A protein surface that mixes greasy side chains, charged groups and exposed backbone poses an awkward chemical problem. Covering the greasy parts is favorable, but any polar group buried along the way loses its water and needs a new partner. Here the surface is a largely helical site on a DUF4224 domain-containing protein from Endozoicomonadaceae, and the binder is a nanobody.

Target sequence: MADSFLLTDEEVCDITGYQKPARQMDALGRFGITAHLNARNKVVVSRRHAEDVLAGKTSQNAVLGPNLDWMES

Starting nanobody: QVQLVESGGALVQPGGSLRLSCAASGFGVIMKITRWYRQAPGKEREWVAGILYGGSVTSYEDSVKGRFTISRDDARNTVYLQMNSLKPEDTAVYYCAALVQYIEDPDVVGYYWGQGTQVTVSS

This is the structural model for those sequences.
């Protein structure tokens, strides 16, 4: 399957261990991964940001812009 | 006390292969973010590869892409680095580092380094 710009719901559940968005946000914060909730109350994480975190980079701008209520295919 | 334990370092000839392992010792932790680093004599430690829990997100330093593969075995709570087509410039001490989450208290995380395993690529 081709990689999306955003992490999938399954990927977010796997890394955080939670299904509830609020718990997912808390866990991602503890991991140093920047995330946002979109208008549909889903956790949004940029795939590029996640890759940068793996490289030990501390990024301040890896999350997509303010229109985070769209879904990545 | 969580301790990461690397293994698999050896002396190999150029073109050879090795598989390194990184396992978390101690009960009740899951490696959520795992990275491999290496340090050659006289050089700064450099990042080599990383993997998120679940295994679908990986990242590699450019010089190892296509030759090294990072993977994980959830049942063994172990992360691997498969190193193929080894070159003398890959000679280094390889370290794993991981952010772990505690199973009994998932709000608690910790970041740990292993002691390193020596990889030597020489004729």
């Amino acid at each position: 399957m081709a990689d999306s710009f955003l992490l999938t719901d399954e990927e977010v559940c796997d890394i955080t261990g939670y299904q509830k968005p609020a718990r997912q946000m808390d866990a991602l914060g503890r991991f140093g991964i920047t995330a946002h909730l979109n208008a549909r109350n889903k956790v949004v994480v940029s795939r590029r940001h996640a890759e940068d975190v793996l490289a030990g980079k501390t990024s301040q701008n890896a999350v997509l812009g303010p229109n985070l209520d769209w879904m990545e295919s | 006390q969580v301790q990461l334990v690397e293994s698999g370092g050896a002396l190999v000839q150029p073109g050879g292969s090795l598989r390194l392992s990184c396992a978390a010792s101690g009960f009740g932790v899951i490696m959520k973010i795992t990275r491999w680093y290496r340090q050659a004599p006289g050089k700064e430690r450099e990042w080599v590869a990383g993997i998120l829990y679940g295994g679908s997100v990986t990242s590699y330093e450019d010089s190892v892409k296509g030759r090294f593969t990072i993977s994980r075995d959830d049942a063994r709570n172990t992360v691997y680095l498969q190193m193929n087509s080894l070159k003398p410039e890959d000679t280094a001490v390889y370290y794993c580092a991981a952010l772990v989450q505690y199973i009994e208290d998932p709000d608690v995380v910790g970041y740990y380094w292993g002691q390193g395993t020596q990889v030597t690529v020489s004729s």

Every structure and outcome here is a computer prediction, with nothing measured in a lab. Residues are numbered sequentially along each chain, without an antibody numbering scheme. Each round mutates the incumbent, the best design so far.

Round 1. K32M, in CDR1: good idea or bad idea for binding?

Result: Bad idea; predicted binding drops sharply. Lys32 hydrogen-bonds to the backbone of target Asp14 and Ile15 and rests against Ile15 and Phe31. With methionine, the nanobody finds no convincing placement. Methionine is similarly long and flexible but cannot donate those bonds, so lysine's charged tip probably matters.

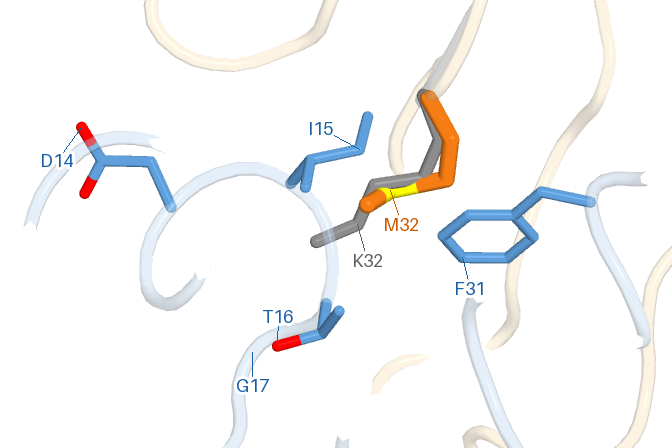
K32M overlaid on the earlier pose, with the old side chain gray, the new one orange, and target residues including Asp14, Ile15 and Phe31 blue. Each close-up shows one of several predicted models, with close polar atoms joined by dashes; the discussion ignores those that don't recur across predictions.

Round 2. If V109T is made in CDR3, would you expect a stronger or weaker binder?

Result: Neither; the prediction is comparable to before. Val109 touches target Arg30 and Phe31, while the similarly shaped but more polar threonine keeps only Phe31. The lost contact appears dispensable, and the incumbent stays.

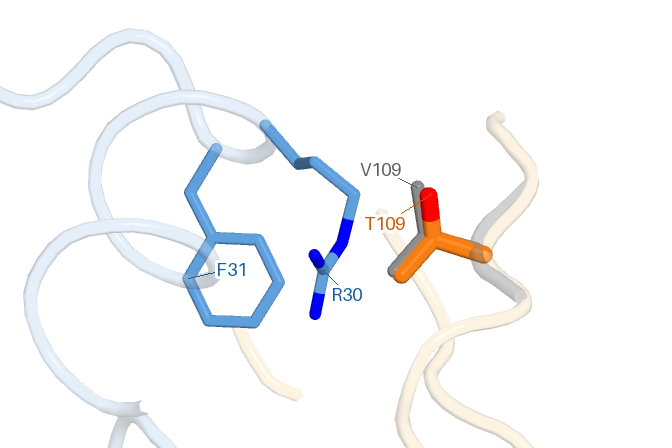
V109T beside target Arg30 and Phe31, with the old binder overlaid on the new pose.

Round 3. Is predicted binding preserved, improved or reduced following D107Q in CDR3?

Result: Preserved. Asp107 makes a salt bridge and, through its backbone, a hydrogen bond to target Arg30. Glutamine merely leans on that arginine, and binder Lys32 also loses its bond to target Asp14. The charge pair may be worth little because water competes for both partners. Asp107 stays.

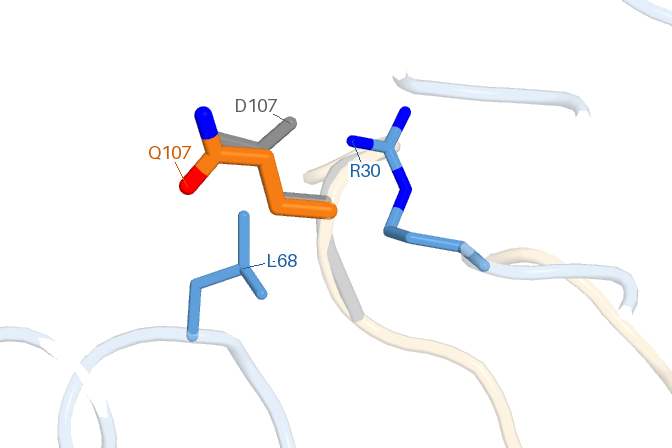
D107Q with target Arg30 and Leu68, the old binder overlaid on the new pose.

Round 4. How about Q101M in CDR3: good idea or bad?

Result: Neither, really. Predicted binding holds steady. Gln101 only grazes target Thr16, Tyr18, Arg30 and Phe31, and methionine makes no lasting contact, so its extra greasiness seems to go unused. The incumbent is unchanged.

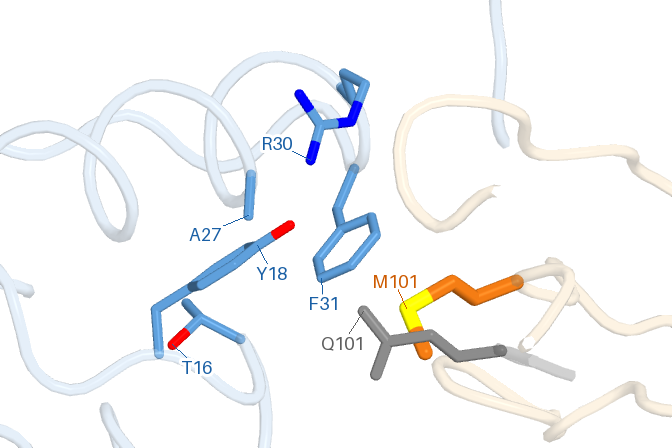
Q101M near target Thr16, Tyr18, Arg30 and Phe31.

Round 5. Would Y53L, in CDR2, give a stronger or weaker binder?

Result: Weaker, by prediction. Leucine lies against target Asp14 and Ile15 just as tyrosine does, but binder Lys32 loses its bond to the Asp14 backbone. That bond also disappears harmlessly in round 3, so the contacts don't explain the drop. Tyr53 stays.

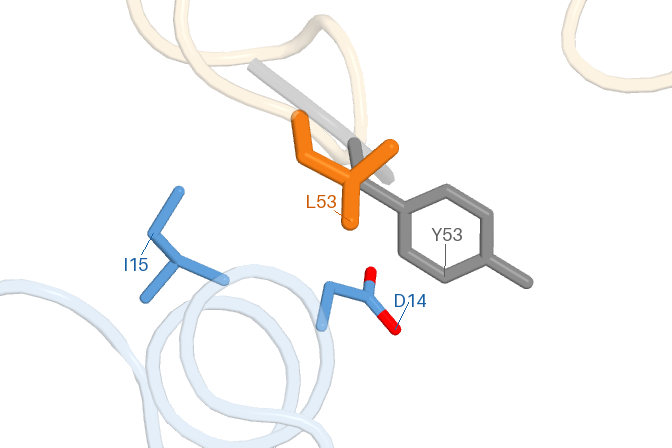
Y53L beside target Asp14 and Ile15.

Round 6. Is binding preserved, improved or reduced by R35S in CDR1 together with S59T in CDR2?

Result: Reduced, as modelled. Arg35 hydrogen-bonds to the backbone of target Val53 and Leu54 and presses against Leu54; the much shorter serine keeps only the Leu54 bond. Ser59 touches target Glu51 and Leu54, and threonine keeps only Glu51. Both mutations thin the contact around Leu54, so this round cannot divide the blame. Neither is kept.

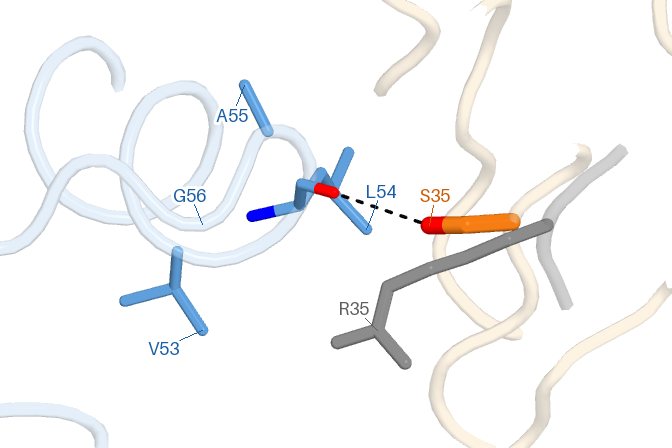
R35S near target Val53, Leu54, Ala55 and Gly56.

Round 7. Y111W, in CDR3: good idea or bad idea?

Result: Good idea; predicted affinity rises. Tyr111 has no consistent partner, whereas tryptophan reaches Leu64 in a target loop, plausibly burying more nonpolar surface under its larger ring system. Binder Arg35 also gains a hydrogen bond to target Asn61, while Lys32 loses its bond to target Asp14 and Tyr53 loosens from that same residue. This design becomes the incumbent.

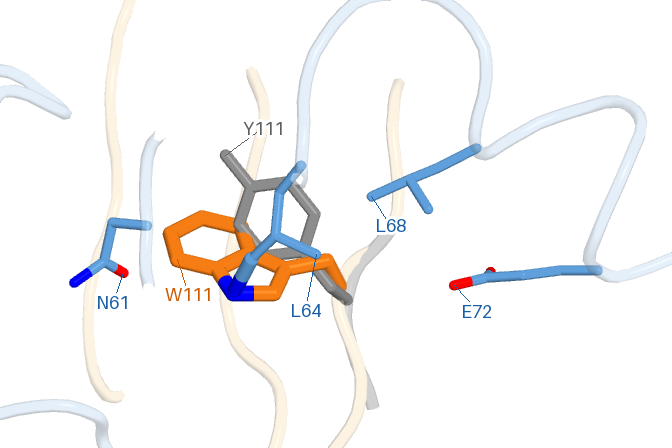
Y111W among target Asn61, Leu64 and Leu68, with the old binder overlaid on the new pose.

Round 8. With Q101S, would you call the result a stronger or weaker binder?

Result: Weaker, the prediction says. In this incumbent, Gln101 rests on target Phe31. Serine loses that contact, probably for lack of reach, and the bond from binder Arg35 to target Asn61 goes too. Either loss could contribute, and Gln101 stays.

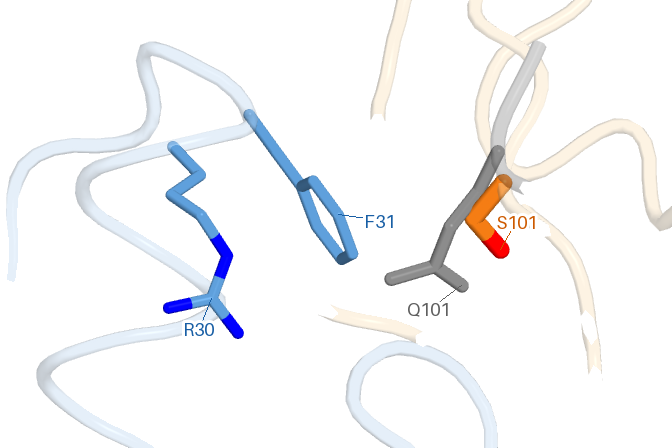
Q101S beside target Arg30 and Phe31.

Round 9. Is predicted binding preserved, improved or reduced following S59T alone?

Result: Preserved. Threonine, which adds just a methyl group, touches target Glu51 and Leu54 as serine does. This points to R35S as the likelier culprit in round 6, although the incumbent has changed since then. Ser59 stays.

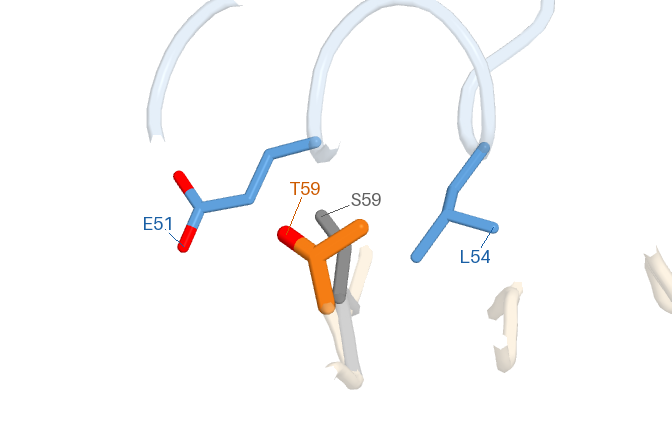
S59T beside target Glu51 and Leu54.

Round 10. Is R35Y a good idea or a bad one?

Result: A bad one; computed binding falls steeply. Arg35 hydrogen-bonds to target Asn61 and to the backbone of Val53 and Leu54. With tyrosine, no reliable binding arrangement emerges. A rigid ring with one hydroxyl probably cannot replace a long, flexible side chain bearing several donors. Arg35 stays.

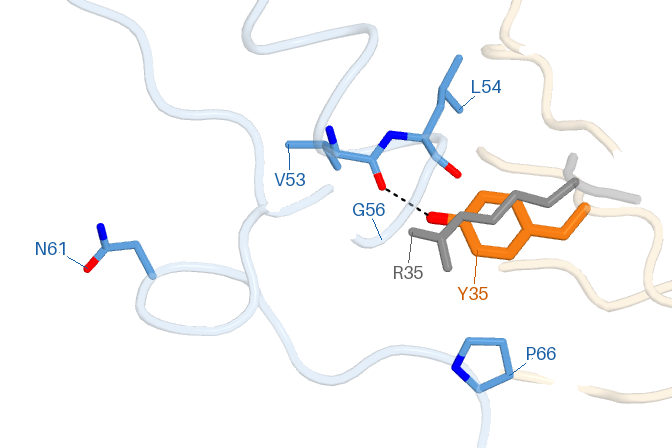
R35Y near target Val53, Leu54 and Asn61.

Round 11. If D107A is made, is the binder stronger or weaker?

Result: Neither; predicted binding is much the same. Alanine gives up the salt bridge to target Arg30 and only brushes that residue. As in round 3, the charge pair looks optional. The incumbent stands.

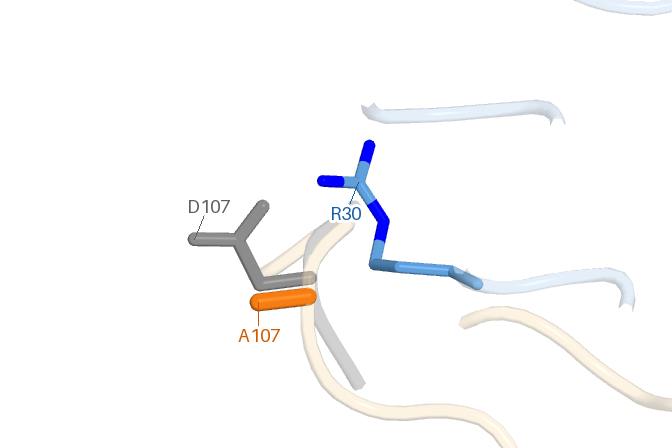
D107A beside target Arg30.

Round 12. Does W111L preserve, improve or reduce binding?

Result: Greatly reduced, in the prediction. Leucine still touches target Leu64, and binder Arg35 even gains a contact with it, so the contacts alone don't explain the fall. Tryptophan's broad, flat face may cover this loop in a way that neither leucine nor tyrosine can. Trp111 stays.

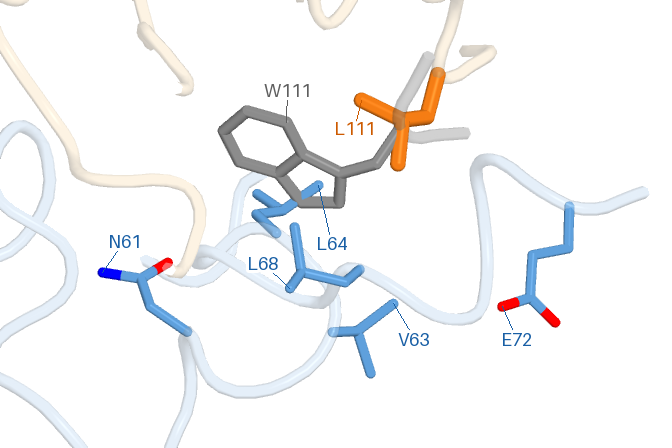
W111L among target Asn61, Val63, Leu64 and Leu68.

Round 13. Y53A: good idea or bad idea for binding?

Result: Good idea; modelled affinity goes up. By now Tyr53 only skims target Asp14 and Ile15, while alanine settles against Ile15. Binder Asp107 also stops pressing on target Arg30. Given leucine's earlier showing, a small side chain may let CDR2 sit more comfortably against this helix. Y53A joins Y111W in the incumbent.

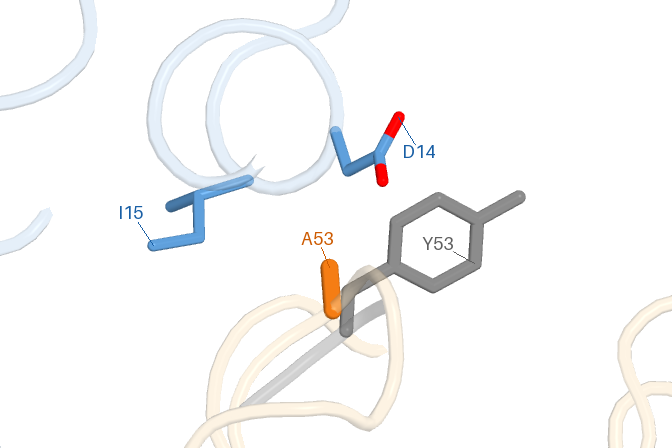
Y53A beside target Asp14 and Ile15.

Round 14. Would L52V, in CDR2, make a stronger or weaker binder?

Result: Weaker, as computed. Leu52 sits in a hydrophobic patch formed by target Ile15, Ile33 and Leu54, and the shorter valine misses Ile33. Binder Ala53 also loses target Ile15, and binder Ser56 loses its hydrogen bond to target Glu11. New contacts from framework Arg45 and Tyr95 to target Trp70 do not compensate. Valine probably underfills the patch, and it is dropped.

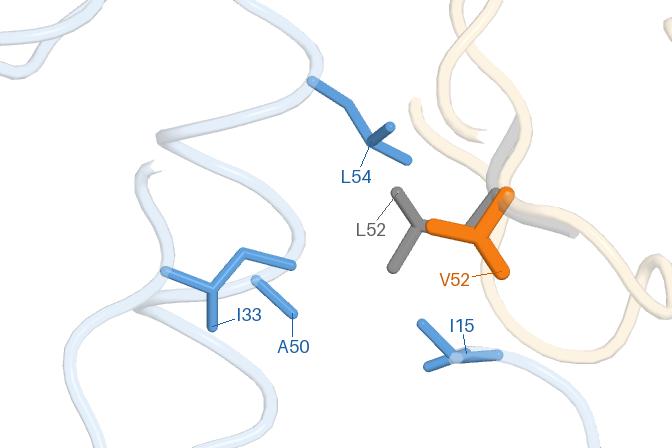
L52V among target Ile15, Ile33, Ala50 and Leu54.

Round 15. Is binding preserved, improved or reduced following L52F plus Q101E?

Result: Improved, by prediction. Phe52 keeps leucine's partners and adds target Ala50 and Val53. Glu101 only grazes target Arg30 and Phe31, where glutamine rests on Phe31.

Elsewhere in the binder, Lys32 gains a bond to the backbone of target Thr16, and Val57 meets target Glu11. The binder's own Ile33 leaves target Phe31, Ala53 leaves target Ile15, and Ser56 loses its bond to Glu11. Fuller occupation of the hydrophobic patch is an appealing explanation that also fits valine's result, but neither mutation is tested alone. Both enter the incumbent.

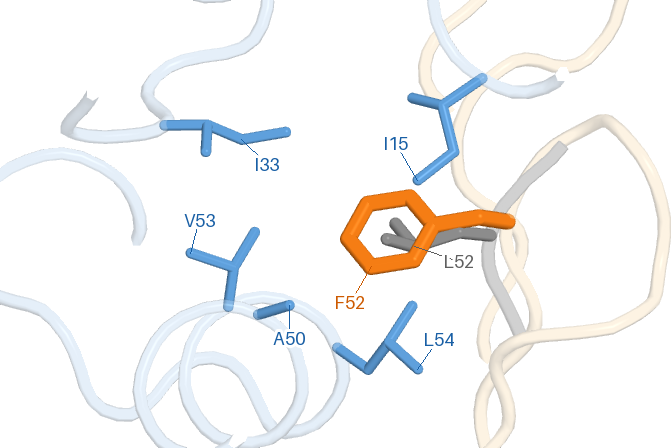
L52F among target Ile15, Ile33, Ala50, Val53 and Leu54.

Round 16. What about D107W: good idea or bad?

Result: Neither, really. Computed binding stays level. Tryptophan trades the salt bridge for close contact with target Arg30, and binder Glu101 settles onto target Phe31. Position 107 seems indifferent to size and charge among the residues tried, so Asp107 remains.

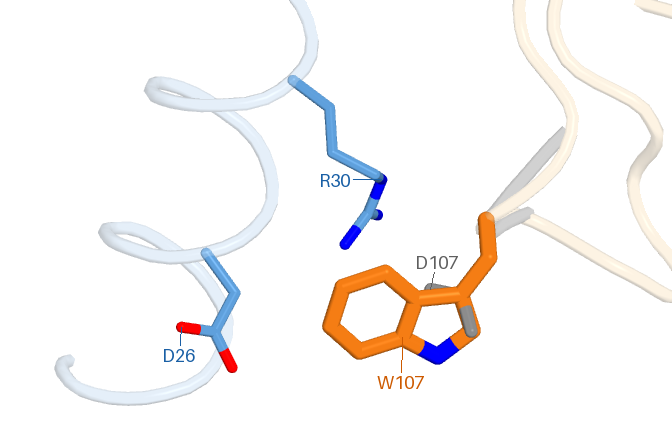
D107W beside target Asp26 and Arg30.

Round 17. If S59N and E101F are made together, is the binder stronger or weaker?

Result: Weaker, in the prediction. Asn59 keeps serine's contacts with target Glu51 and Leu54 and adds a bond to the Glu51 backbone. Phe101 lies against target Arg30 and Phe31, which glutamate hardly reaches. In the framework, Arg45 and Tyr95 pick up target Trp70, while Trp113 loses target Pro66. With so much apparently gained, the contacts offer no clear explanation, and neither mutation can be singled out. Both are dropped.

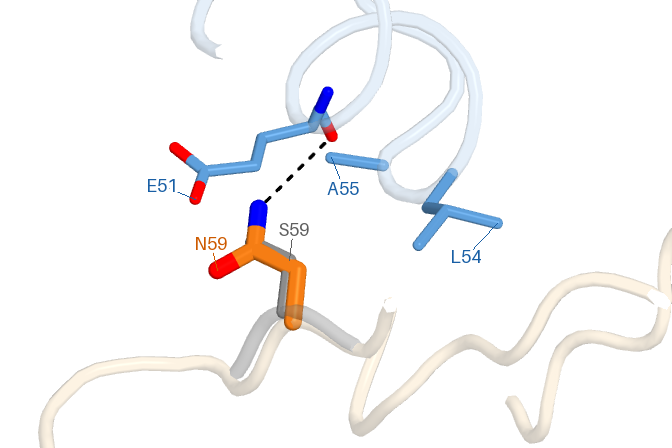
S59N near target Glu51, Leu54 and Ala55.

Round 18. Is binding preserved, improved or reduced following G50F in CDR2?

Result: Sharply reduced, as modelled. Gly50 sits just within reach of target Leu54, and with phenylalanine the nanobody has no dependable docking position. There is probably no room for a ring here, though the mutation could also distort the nanobody itself. Gly50 stays.

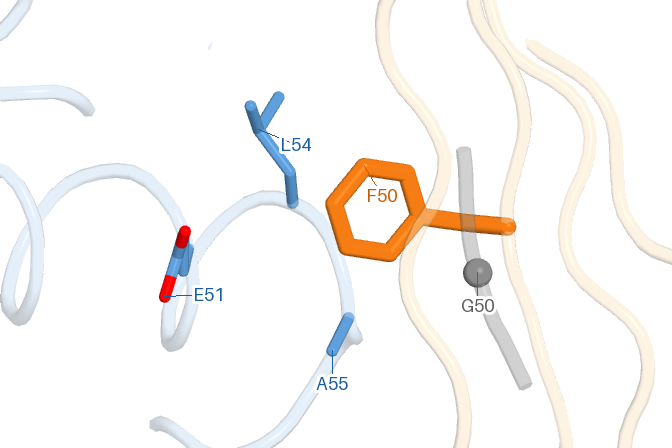
G50F near target Glu51, Leu54 and Ala55.

The best design overall is the incumbent from round 15, carrying L52F, Y53A, Q101E and Y111W. It is predicted to bind far better than the starting nanobody, and its interface is modelled with confidence.

Final sequence: QVQLVESGGALVQPGGSLRLSCAASGFGVIMKITRWYRQAPGKEREWVAGIFAGGSVTSYEDSVKGRFTISRDDARNTVYLQMNSLKPEDTAVYYCAALVEYIEDPDVVGWYWGQGTQVTVSS

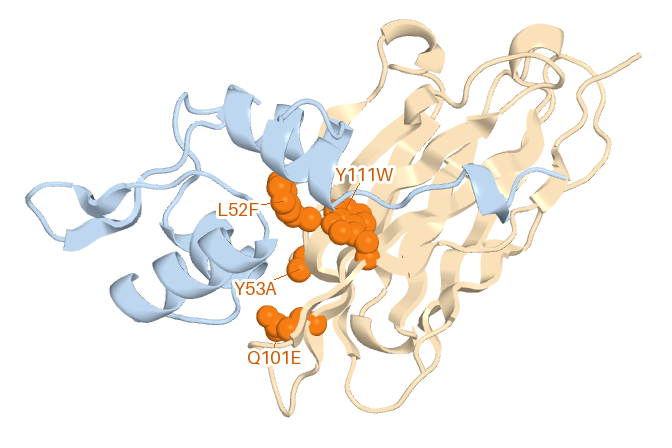
The whole final complex, with the target pale blue, the binder pale orange and the side chains that differ from the start as orange spheres.

So what does this target want? The predictions favor long hydrogen-bond donors in CDR1 that reach its backbone: Lys32 for target Ile15 and Thr16, and Arg35 for target Val53 and Leu54. They also favor aromatic bulk on its hydrophobic patches. Trp111 covers target Leu64 and Pro66, and Phe52, whose gain comes alongside Glu101, fills the space around target Ile15, Ile33 and Leu54. Framework Trp47 and Trp113 and CDR3's Leu99 add supporting contacts that go untested here.

Small side chains are favored at binder positions 50 and 53. Position 107 tolerates varied chemistry, 59 and 109 accept threonine, and 101 shows no simple preference. The predictions argue against removing the donors at 32 or 35, shrinking 52 or 111, or putting a large ring at 50.